Side-chain substitutions in a minibinder against enoyl-CoA hydratase

The surface of enoyl-CoA hydratase covered by this binder consisted mostly of loops, with a few strand and helix residues among them. It offered aromatic rings, exposed backbone groups and side chains of both charges. The binder was a helical minibinder of 83 residues. All structures and outcomes described here were computed, and none was checked by experiment.

Target sequence: MSGDSVSEGRSAATRESGSEGRSAATRESGSEGRSAATRESVRVERKGAVTTVILDRPHARNAVDGPTAMALFNAFEEFDRDESASVAVLWGDHGTFCAGADLKAMGTPDSNPLHRPRAGSDVAGPAAPGPMGPSRMVLSKPVIAAVSGFAVAGGLELALWCDLRVAEQDAVFGVYCRRWGVPLIDGGTVRLPRIIGHSRAMDLILTGRAVDADEALAIGLANRVVPTGQARRAAEELAAELAELPQLCLRSDRLSALNQWGNSEAEAMDFEFGSLSRVAAESLAGAARFAEGAGRHGAPA

Starting binder sequence: SVVERTREQAARLVRFLIKAPIDPADVYRAQQDAYFVYIEAGDDPEGAADEVRRLVEIARRSGDREFARLVRELRDLVEELRS

Co-folded model of the target and the binder:
Amino acid sequence: MSGDSVSEGRSAATRESGSEGRSAATRESGSEGRSAATRESVRVERKGAVTTVILDRPHARNAVDGPTAMALFNAFEEFDRDESASVAVLWGDHGTFCAGADLKAMGTPDSNPLHRPRAGSDVAGPAAPGPMGPSRMVLSKPVIAAVSGFAVAGGLELALWCDLRVAEQDAVFGVYCRRWGVPLIDGGTVRLPRIIGHSRAMDLILTGRAVDADEALAIGLANRVVPTGQARRAAEELAAELAELPQLCLRSDRLSALNQWGNSEAEAMDFEFGSLSRVAAESLAGAARFAEGAGRHGAPA
Amino acid sequence: SVVERTREQAARLVRFLIKAPIDPADVYRAQQDAYFVYIEAGDDPEGAADEVRRLVEIARRSGDREFARLVRELRDLVEELRS
Repeated sequence: MSGDSVSEGRSAATRESGSEGRSAATRESGSEGRSAATRESVRVERKGAVTTVILDRPHARNAVDGPTAMALFNAFEEFDRDESASVAVLWGDHGTFCAGADLKAMGTPDSNPLHRPRAGSDVAGPAAPGPMGPSRMVLSKPVIAAVSGFAVAGGLELALWCDLRVAEQDAVFGVYCRRWGVPLIDGGTVRLPRIIGHSRAMDLILTGRAVDADEALAIGLANRVVPTGQARRAAEELAAELAELPQLCLRSDRLSALNQWGNSEAEAMDFEFGSLSRVAAESLAGAARFAEGAGRHGAPA
Repeated sequence: SVVERTREQAARLVRFLIKAPIDPADVYRAQQDAYFVYIEAGDDPEGAADEVRRLVEIARRSGDREFARLVRELRDLVEELRS
């Protein structure tokens, strides 16, 4: 039979949830609290002031369905309010960063959230989850994407939501979805042009073509390229370095940079100037340490 | 496993196609077909086979011997998945 309905066939077969069956084959020892049906799709690991949020859906190549989007959203919401955490890393385990939204979940109870984004906010307050989960949140603290393998479609949108991208040498970025007519609805057409410029963004958006790590670095889509296998470690090392800096100033400057889009220069500079009151105590302490010689000699502040 | 090897071959093909010296229209289509094999290999061997049929046709039109070889290797792996 000419089953040329590839998306339908793929959706139906993937909906069978072969991964659940394989996980269920795991031995049922006394520690069997985790069957295939209860296996967590998102792991969170903490080391010092760094929180690493990990996509763990290997059978779906880290595609994000509704429950996974909610798990990501909750993980980053918890990160943002955790006073002991300063920087997060988003990583996909098993050789793929994220294949995008799980299209096989469409039309099922596991479908992704499709809430309309809030319009007109200066700085988004508590956000509803986006289709990919955290992609509409404006966190108070930075996030670094550690990109192993493919970051495609909604997976590209998750990477663009992060402040920085550390990619492995064999990483591939892409819009992907031109063939199937699935639009980018989770920030891709907003953030991609802001990051790599309008003309380069239009090439990727219109053609859907893949971008390798070398091109990603050249056009500013990736901030770092590291050997294959090293993205998580490199991102966590960068996160730890950022965590050692004065946090209020770092977070205020980040927020100012995020806020300026869509504002006049005067409005953006007014918001920027508000940093003085937001960080005054930290700034005075830093100035005192500099005057005493701590920072001027390369010593930690 | 055969699924893991199939995914590795599909990924290799996507990476080859990024810089392949063939018609851009064919390249973009082939990249998507190869990517879908990467996604479908574990869950839908029949869908993966459909994608490979399209890749074979594109490879024949391209005249590029390396592209054709990579596609043939992928086809053999997908056939093994189906058996």

Each variant was made from, and compared with, the parent sequence, meaning the best design up to that point. Substitutions were always in the binder.

The first variant changed Arg7 to Asn and Arg54 to Asp, and predicted binding stayed about the same. In helix 1, Arg7 had hydrogen-bonded to the backbone of target His59 while lying against the similarly charged target Arg61. Asn7 hydrogen-bonded to that arginine instead. In helix 3, Arg54 had sat near target Arg179, whereas Asp54 found no lasting partner. The binder shifted, and removing these like-charge pairings brought no net benefit.

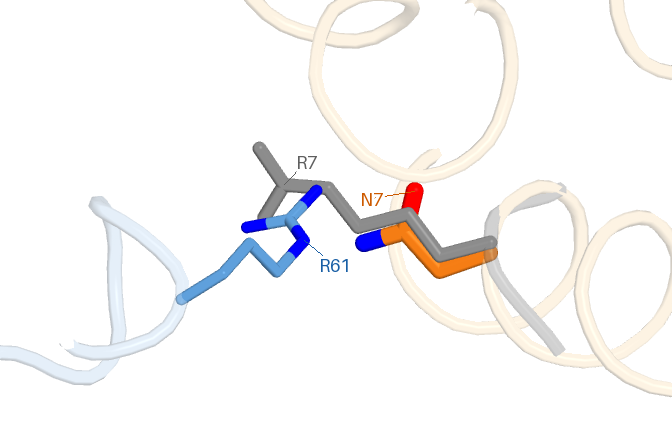
Arg7 to Asn beside target Arg61, with the old binder overlaid on the new pose, the old side chain gray, the new one orange and target residues blue. Dashes in these pictures mark polar contacts in a single prediction; the text goes by what most predictions agree on, which may be fewer bonds.

With Lys19 to Gln, Asp43 to Ala and Glu51 to Asp, the modelled interface deteriorated. Lys19 had formed a salt bridge with target Asp212, and Glu51 with target Arg179, while Asp43 had only grazed the surface. The variant could not be placed reliably on the target. Neutral glutamine and shorter aspartate may have compromised the bridges, but the individual effects were not separated.

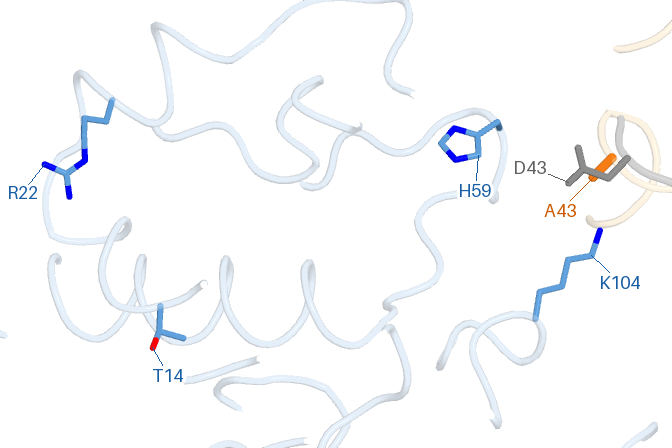
Asp43 to Ala, with target residues including His59 and Lys104.

Changing Arg54 to Lys alone made no appreciable difference to the modelled interface. Lysine kept a positive charge near target Arg179, so the local chemistry was much as before.

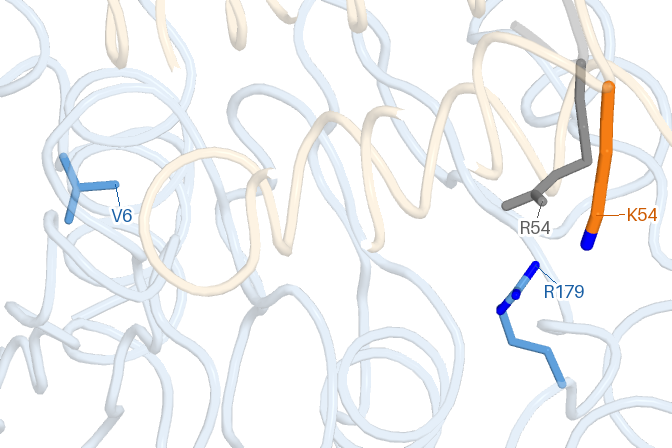
Arg54 to Lys, shown with target Val6 and Arg179.

Arg7 to Met left predicted binding essentially level. Methionine rested against target Arg61 without repelling it, but gave up the hydrogen bond to target His59. Elsewhere, binder Lys19 gained a salt bridge with target Asp214, and binder Tyr35 lost its hydrogen bond to the backbone of target Ala99. Simply neutralizing position 7 seemed insufficient, and the starting design remained the parent sequence.

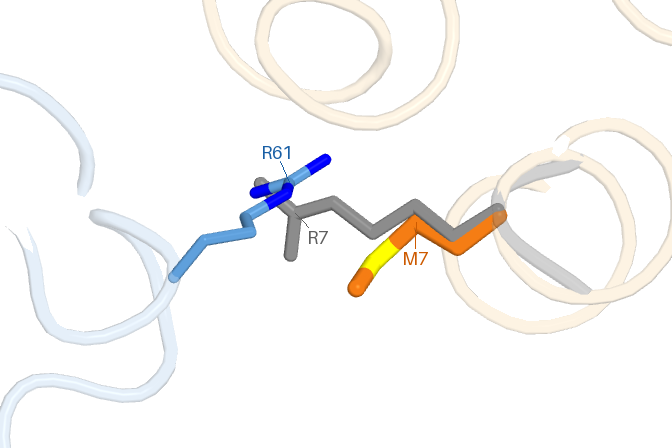
Arg7 to Met beside target Arg61, with the old binder overlaid on the new pose.

A variant combining Arg7 to Glu with Tyr35 to Ile was predicted to bind more tightly. Glu7 formed a salt bridge with target Arg61, turning repulsion into attraction. In helix 2, the smaller Ile35 kept tyrosine's contacts with target Phe150 and Tyr176 but lost those with target Val152 and Ala99. Binder Ile39 also reached target Tyr176, and binder Gln32 hydrogen-bonded to the backbone of target Thr207. Either substitution could have supplied the gain, and both passed into the parent sequence.

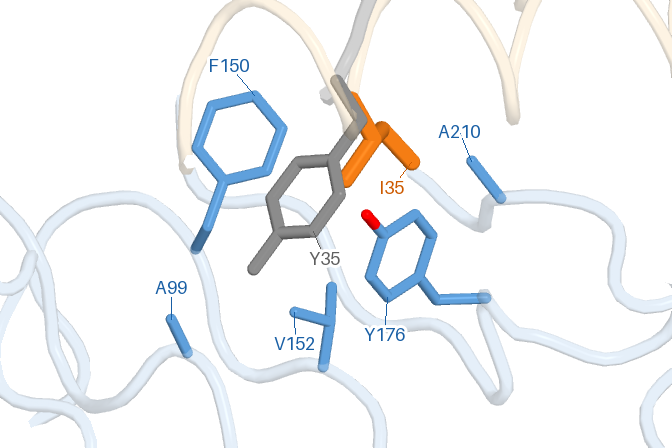
Tyr35 to Ile among target Ala99, Phe150, Val152 and Tyr176.

Glu7 to Gln together with Asp33 to Pro weakened predicted binding. Glutamine reduced the salt bridge with target Arg61 to a hydrogen bond, and proline scarcely reached target Arg179, with which Asp33 had paired. Proline also lacks the backbone NH that a helix uses for hydrogen bonding, so strain in helix 2 may have added to the loss of charge pairing.

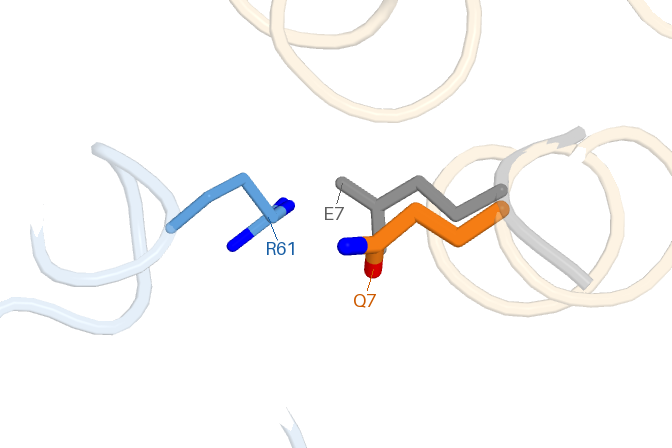
Glu7 to Gln beside target Arg61.

When Tyr38 was changed to Asp, the modelled interface deteriorated sharply. This helix 2 tyrosine had lain against target Arg61 and Phe150 and hydrogen-bonded to target Thr96. With aspartate, no dependable binding arrangement emerged. A short acidic side chain apparently could not replace the ring's surface and reach, even with an arginine nearby.

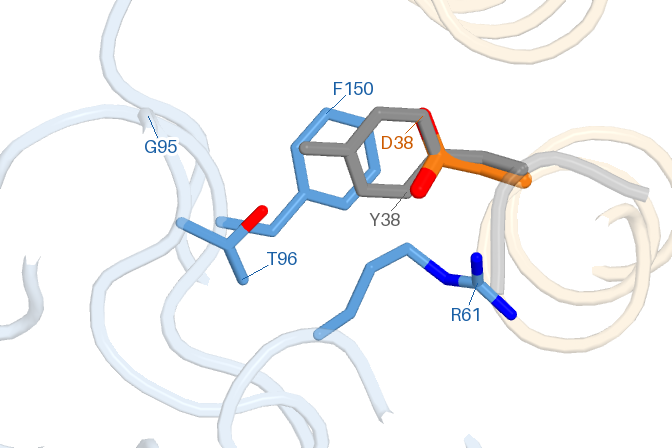
Tyr38 to Asp among target Arg61, Gly95, Thr96 and Phe150.

The variant carrying Ile35 to Tyr and Ile39 to Trp was predicted to bind far more weakly. Tyr35 regained contact with target Val152. Where Ile39 had touched target Ala99 and Tyr176, Trp39 lay against target Ala60, Arg61 and Ala99. The binder moved, and its Gln32 lost the bond to target Thr207. Two large rings one helical turn apart may have been too bulky for the earlier fit.

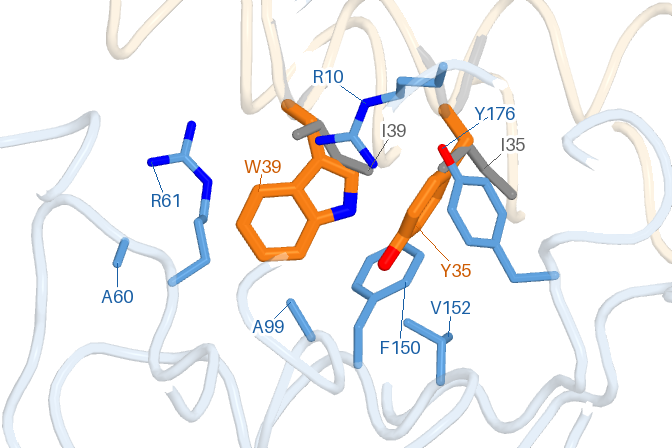
Ile35 to Tyr and Ile39 to Trp near target Arg61, Ala99, Phe150 and Tyr176, with the old binder overlaid on the new pose.

Gln32 to Glu, Asp76 to Ser and Arg82 to Leu jointly improved the modelled interface. Gln32 had touched target Trp180 and bonded to the backbone of target Thr207. Glu32 nestled against target Tyr176, Arg179 and Trp180 and hydrogen-bonded to the backbone of target Arg178 and Arg179. A carboxylate is a good acceptor for backbone NH groups, which offered a plausible explanation. Positions 76 and 82, in helix 4, made no persistent target contact, although their contribution could not be excluded. All three substitutions were carried forward.

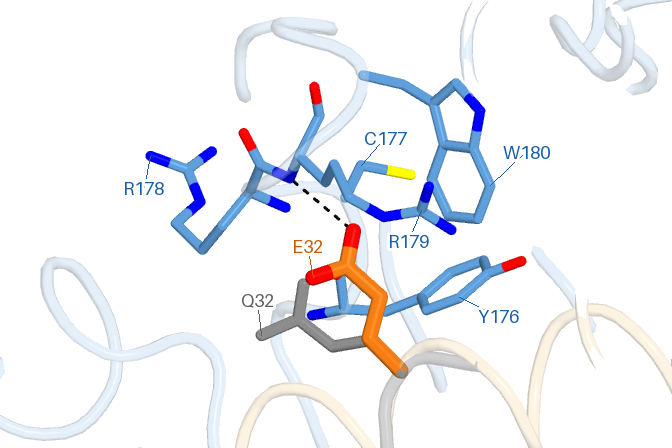
Gln32 to Glu beside the target loop from Tyr176 to Trp180, with the old binder overlaid on the new pose.

After Glu32 to Arg, Glu40 to Asp and Arg54 to Met, predicted binding was much weaker. In the parent sequence, Glu32 had gripped the loop backbone, Glu40 had formed a salt bridge with target Lys104, and Arg54 had leaned on target Arg179. The variant's placement was too uncertain to reveal new contacts, though a positive side chain at position 32 probably suited this basic loop poorly.

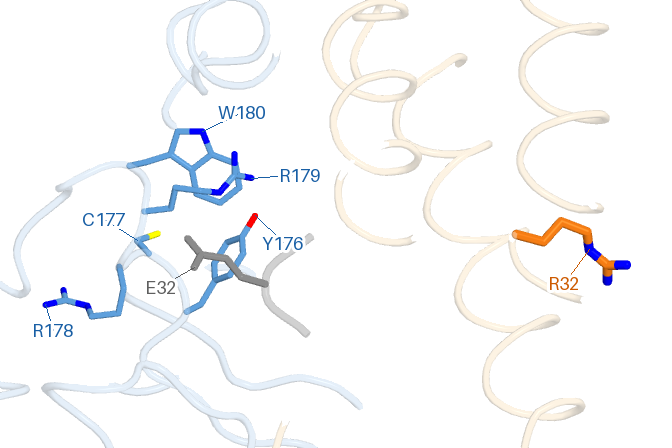
Glu32 to Arg near target Tyr176 through Trp180, with the variant overlaid on the earlier pose.

Pairing Arg29 to Lys with Glu32 to Arg made the modelled interface deteriorate. Neither residue at position 29 engaged the target consistently. Arg32 bonded to the backbone of target Thr207 and abandoned glutamate's contacts around target Arg178 and Arg179. Arginine's side chain donates hydrogen bonds where glutamate accepts them, making position 32 the likelier cause.

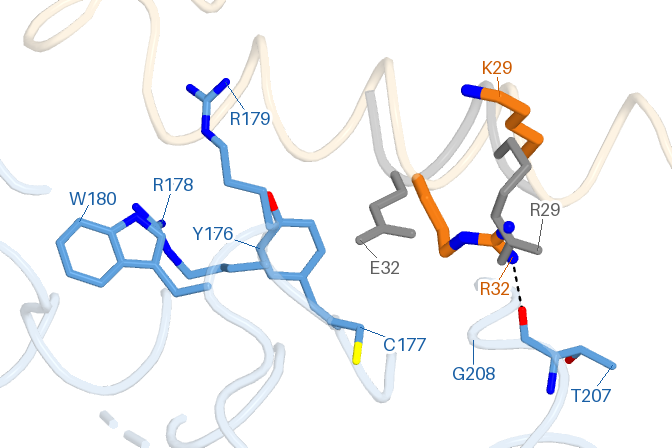
Arg29 to Lys and Glu32 to Arg, with target Tyr176 through Trp180, Thr207 and Gly208.

With Val27 to Ser alone, the binder was predicted to bind more tightly. This helix 2 position had no stable contact with the target before or after, so the contacts did not explain the result. Ser27 joined the parent sequence.

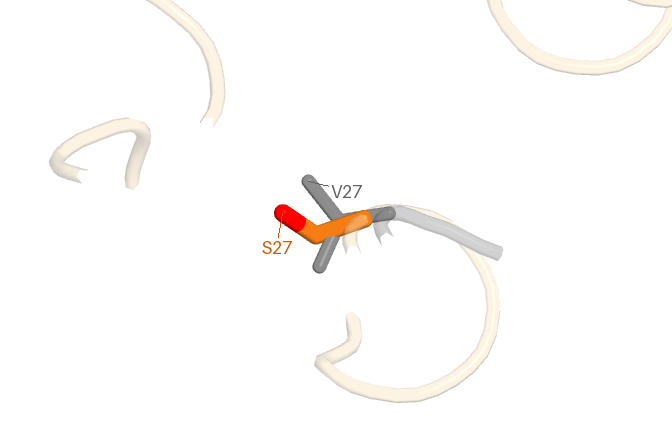
Val27 to Ser, with no target residue near enough to be drawn.

Gln31 to Arg caused a large deterioration in the modelled interface. Arginine preserved glutamine's hydrogen bond to the backbone of target Ala210 but brought positive charge close to target Arg209. Binder Arg29 also approached target Arg179, and binder Glu32 lost its bond to target Arg178. Repulsion and a looser hold on the loop probably outweighed some added packing by helix 1.

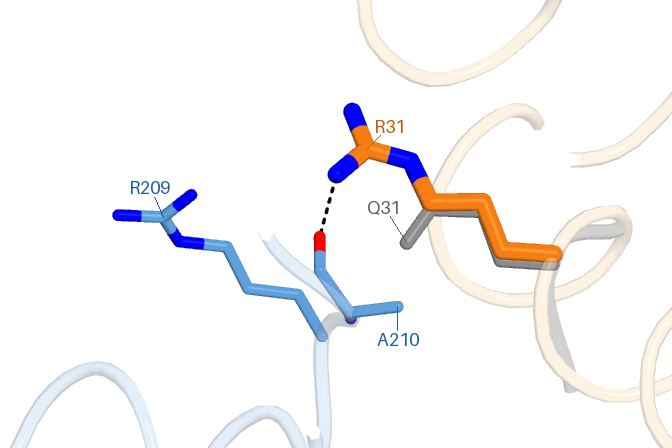
Gln31 to Arg beside target Arg209 and Ala210.

The combination of Tyr38 to Glu, Ile39 to Arg and Glu51 to Lys was predicted to bind much more weakly. Glu38 formed a salt bridge with target Arg61, and Arg39 bonded to the backbone of target Ala99 and Ala101. However, the tyrosine's bond to target Thr96 disappeared, Lys51 lay against target Trp180, and target Arg179 lost its salt bridges to binder positions 33 and 51. The new polar contacts apparently did not make up for these losses.

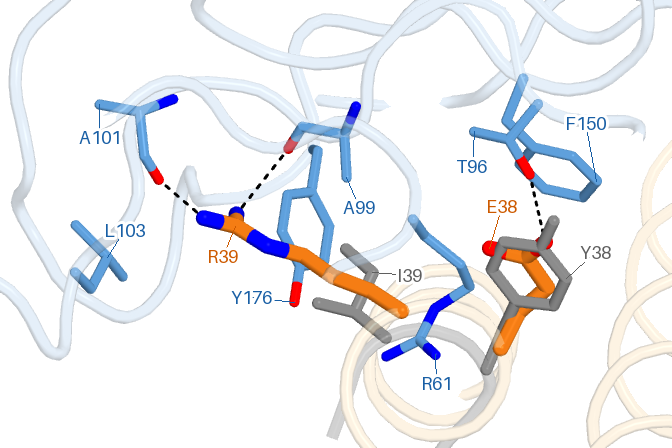
Tyr38 to Glu and Ile39 to Arg among target Arg61, Thr96, Ala99, Ala101, Phe150 and Tyr176.

Asp43 to Ala by itself left predicted binding about the same and was not retained. In this parent sequence, Asp43 formed salt bridges with target Arg61 and Lys104, whereas alanine only touched the lysine. Those bridges therefore seemed dispensable. The result also suggested that Lys19 to Gln or Glu51 to Asp had harmed the second variant, although its background differed.

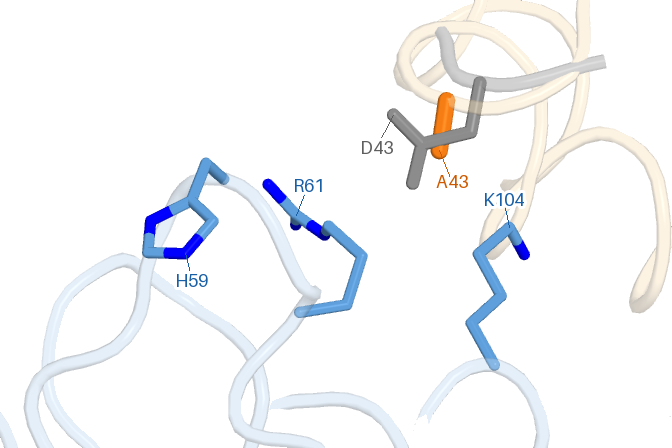
Asp43 to Ala near target His59, Arg61 and Lys104.

The best design overall was the variant that introduced Val27 to Ser, which also carried Arg7 to Glu, Gln32 to Glu, Tyr35 to Ile, Asp76 to Ser and Arg82 to Leu. Its interface was modelled with confidence, and it was predicted to bind far more tightly than the starting design.

Final binder sequence: SVVERTEEQAARLVRFLIKAPIDPADSYRAQEDAIFVYIEAGDDPEGAADEVRRLVEIARRSGDREFARLVRELRSLVEELLS

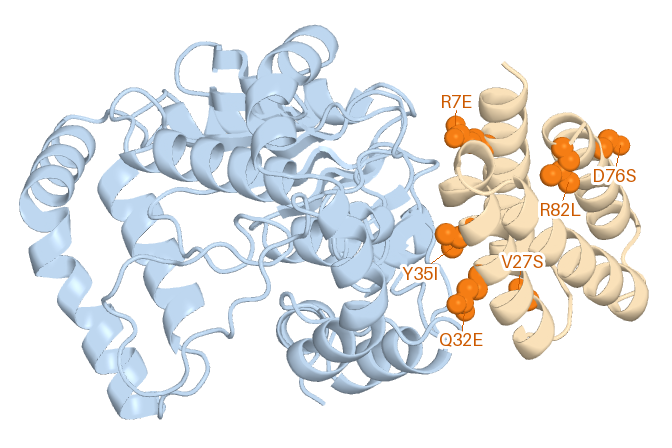
The whole final complex, with the target pale blue, the binder pale orange and side chains that differ from the start as orange spheres.

Against this target, the predictions favored a nonpolar contact surface built from helices 1 and 2. Binder Ala11, Val14 and Tyr38 covered target Phe150, binder Ile35 and Ile39 met target Tyr176, and binder Phe36 met target Trp180. Single substitutions supported keeping aromatic Tyr38 and neutral, polar Gln31 at the interface, and serine over valine at position 27.

With less certainty, because the substitutions came in groups, the predictions also favored complementary polar groups: binder Glu7 facing target Arg61, binder Glu32 on the backbone of target Arg178 and Arg179, binder Asp33 and Glu51 pairing with the latter arginine, and binder Lys19 facing target Asp212. They disfavored arginine at binder position 31 or 32, an acid in place of Tyr38, large rings at both 35 and 39, and possibly proline within helix 2.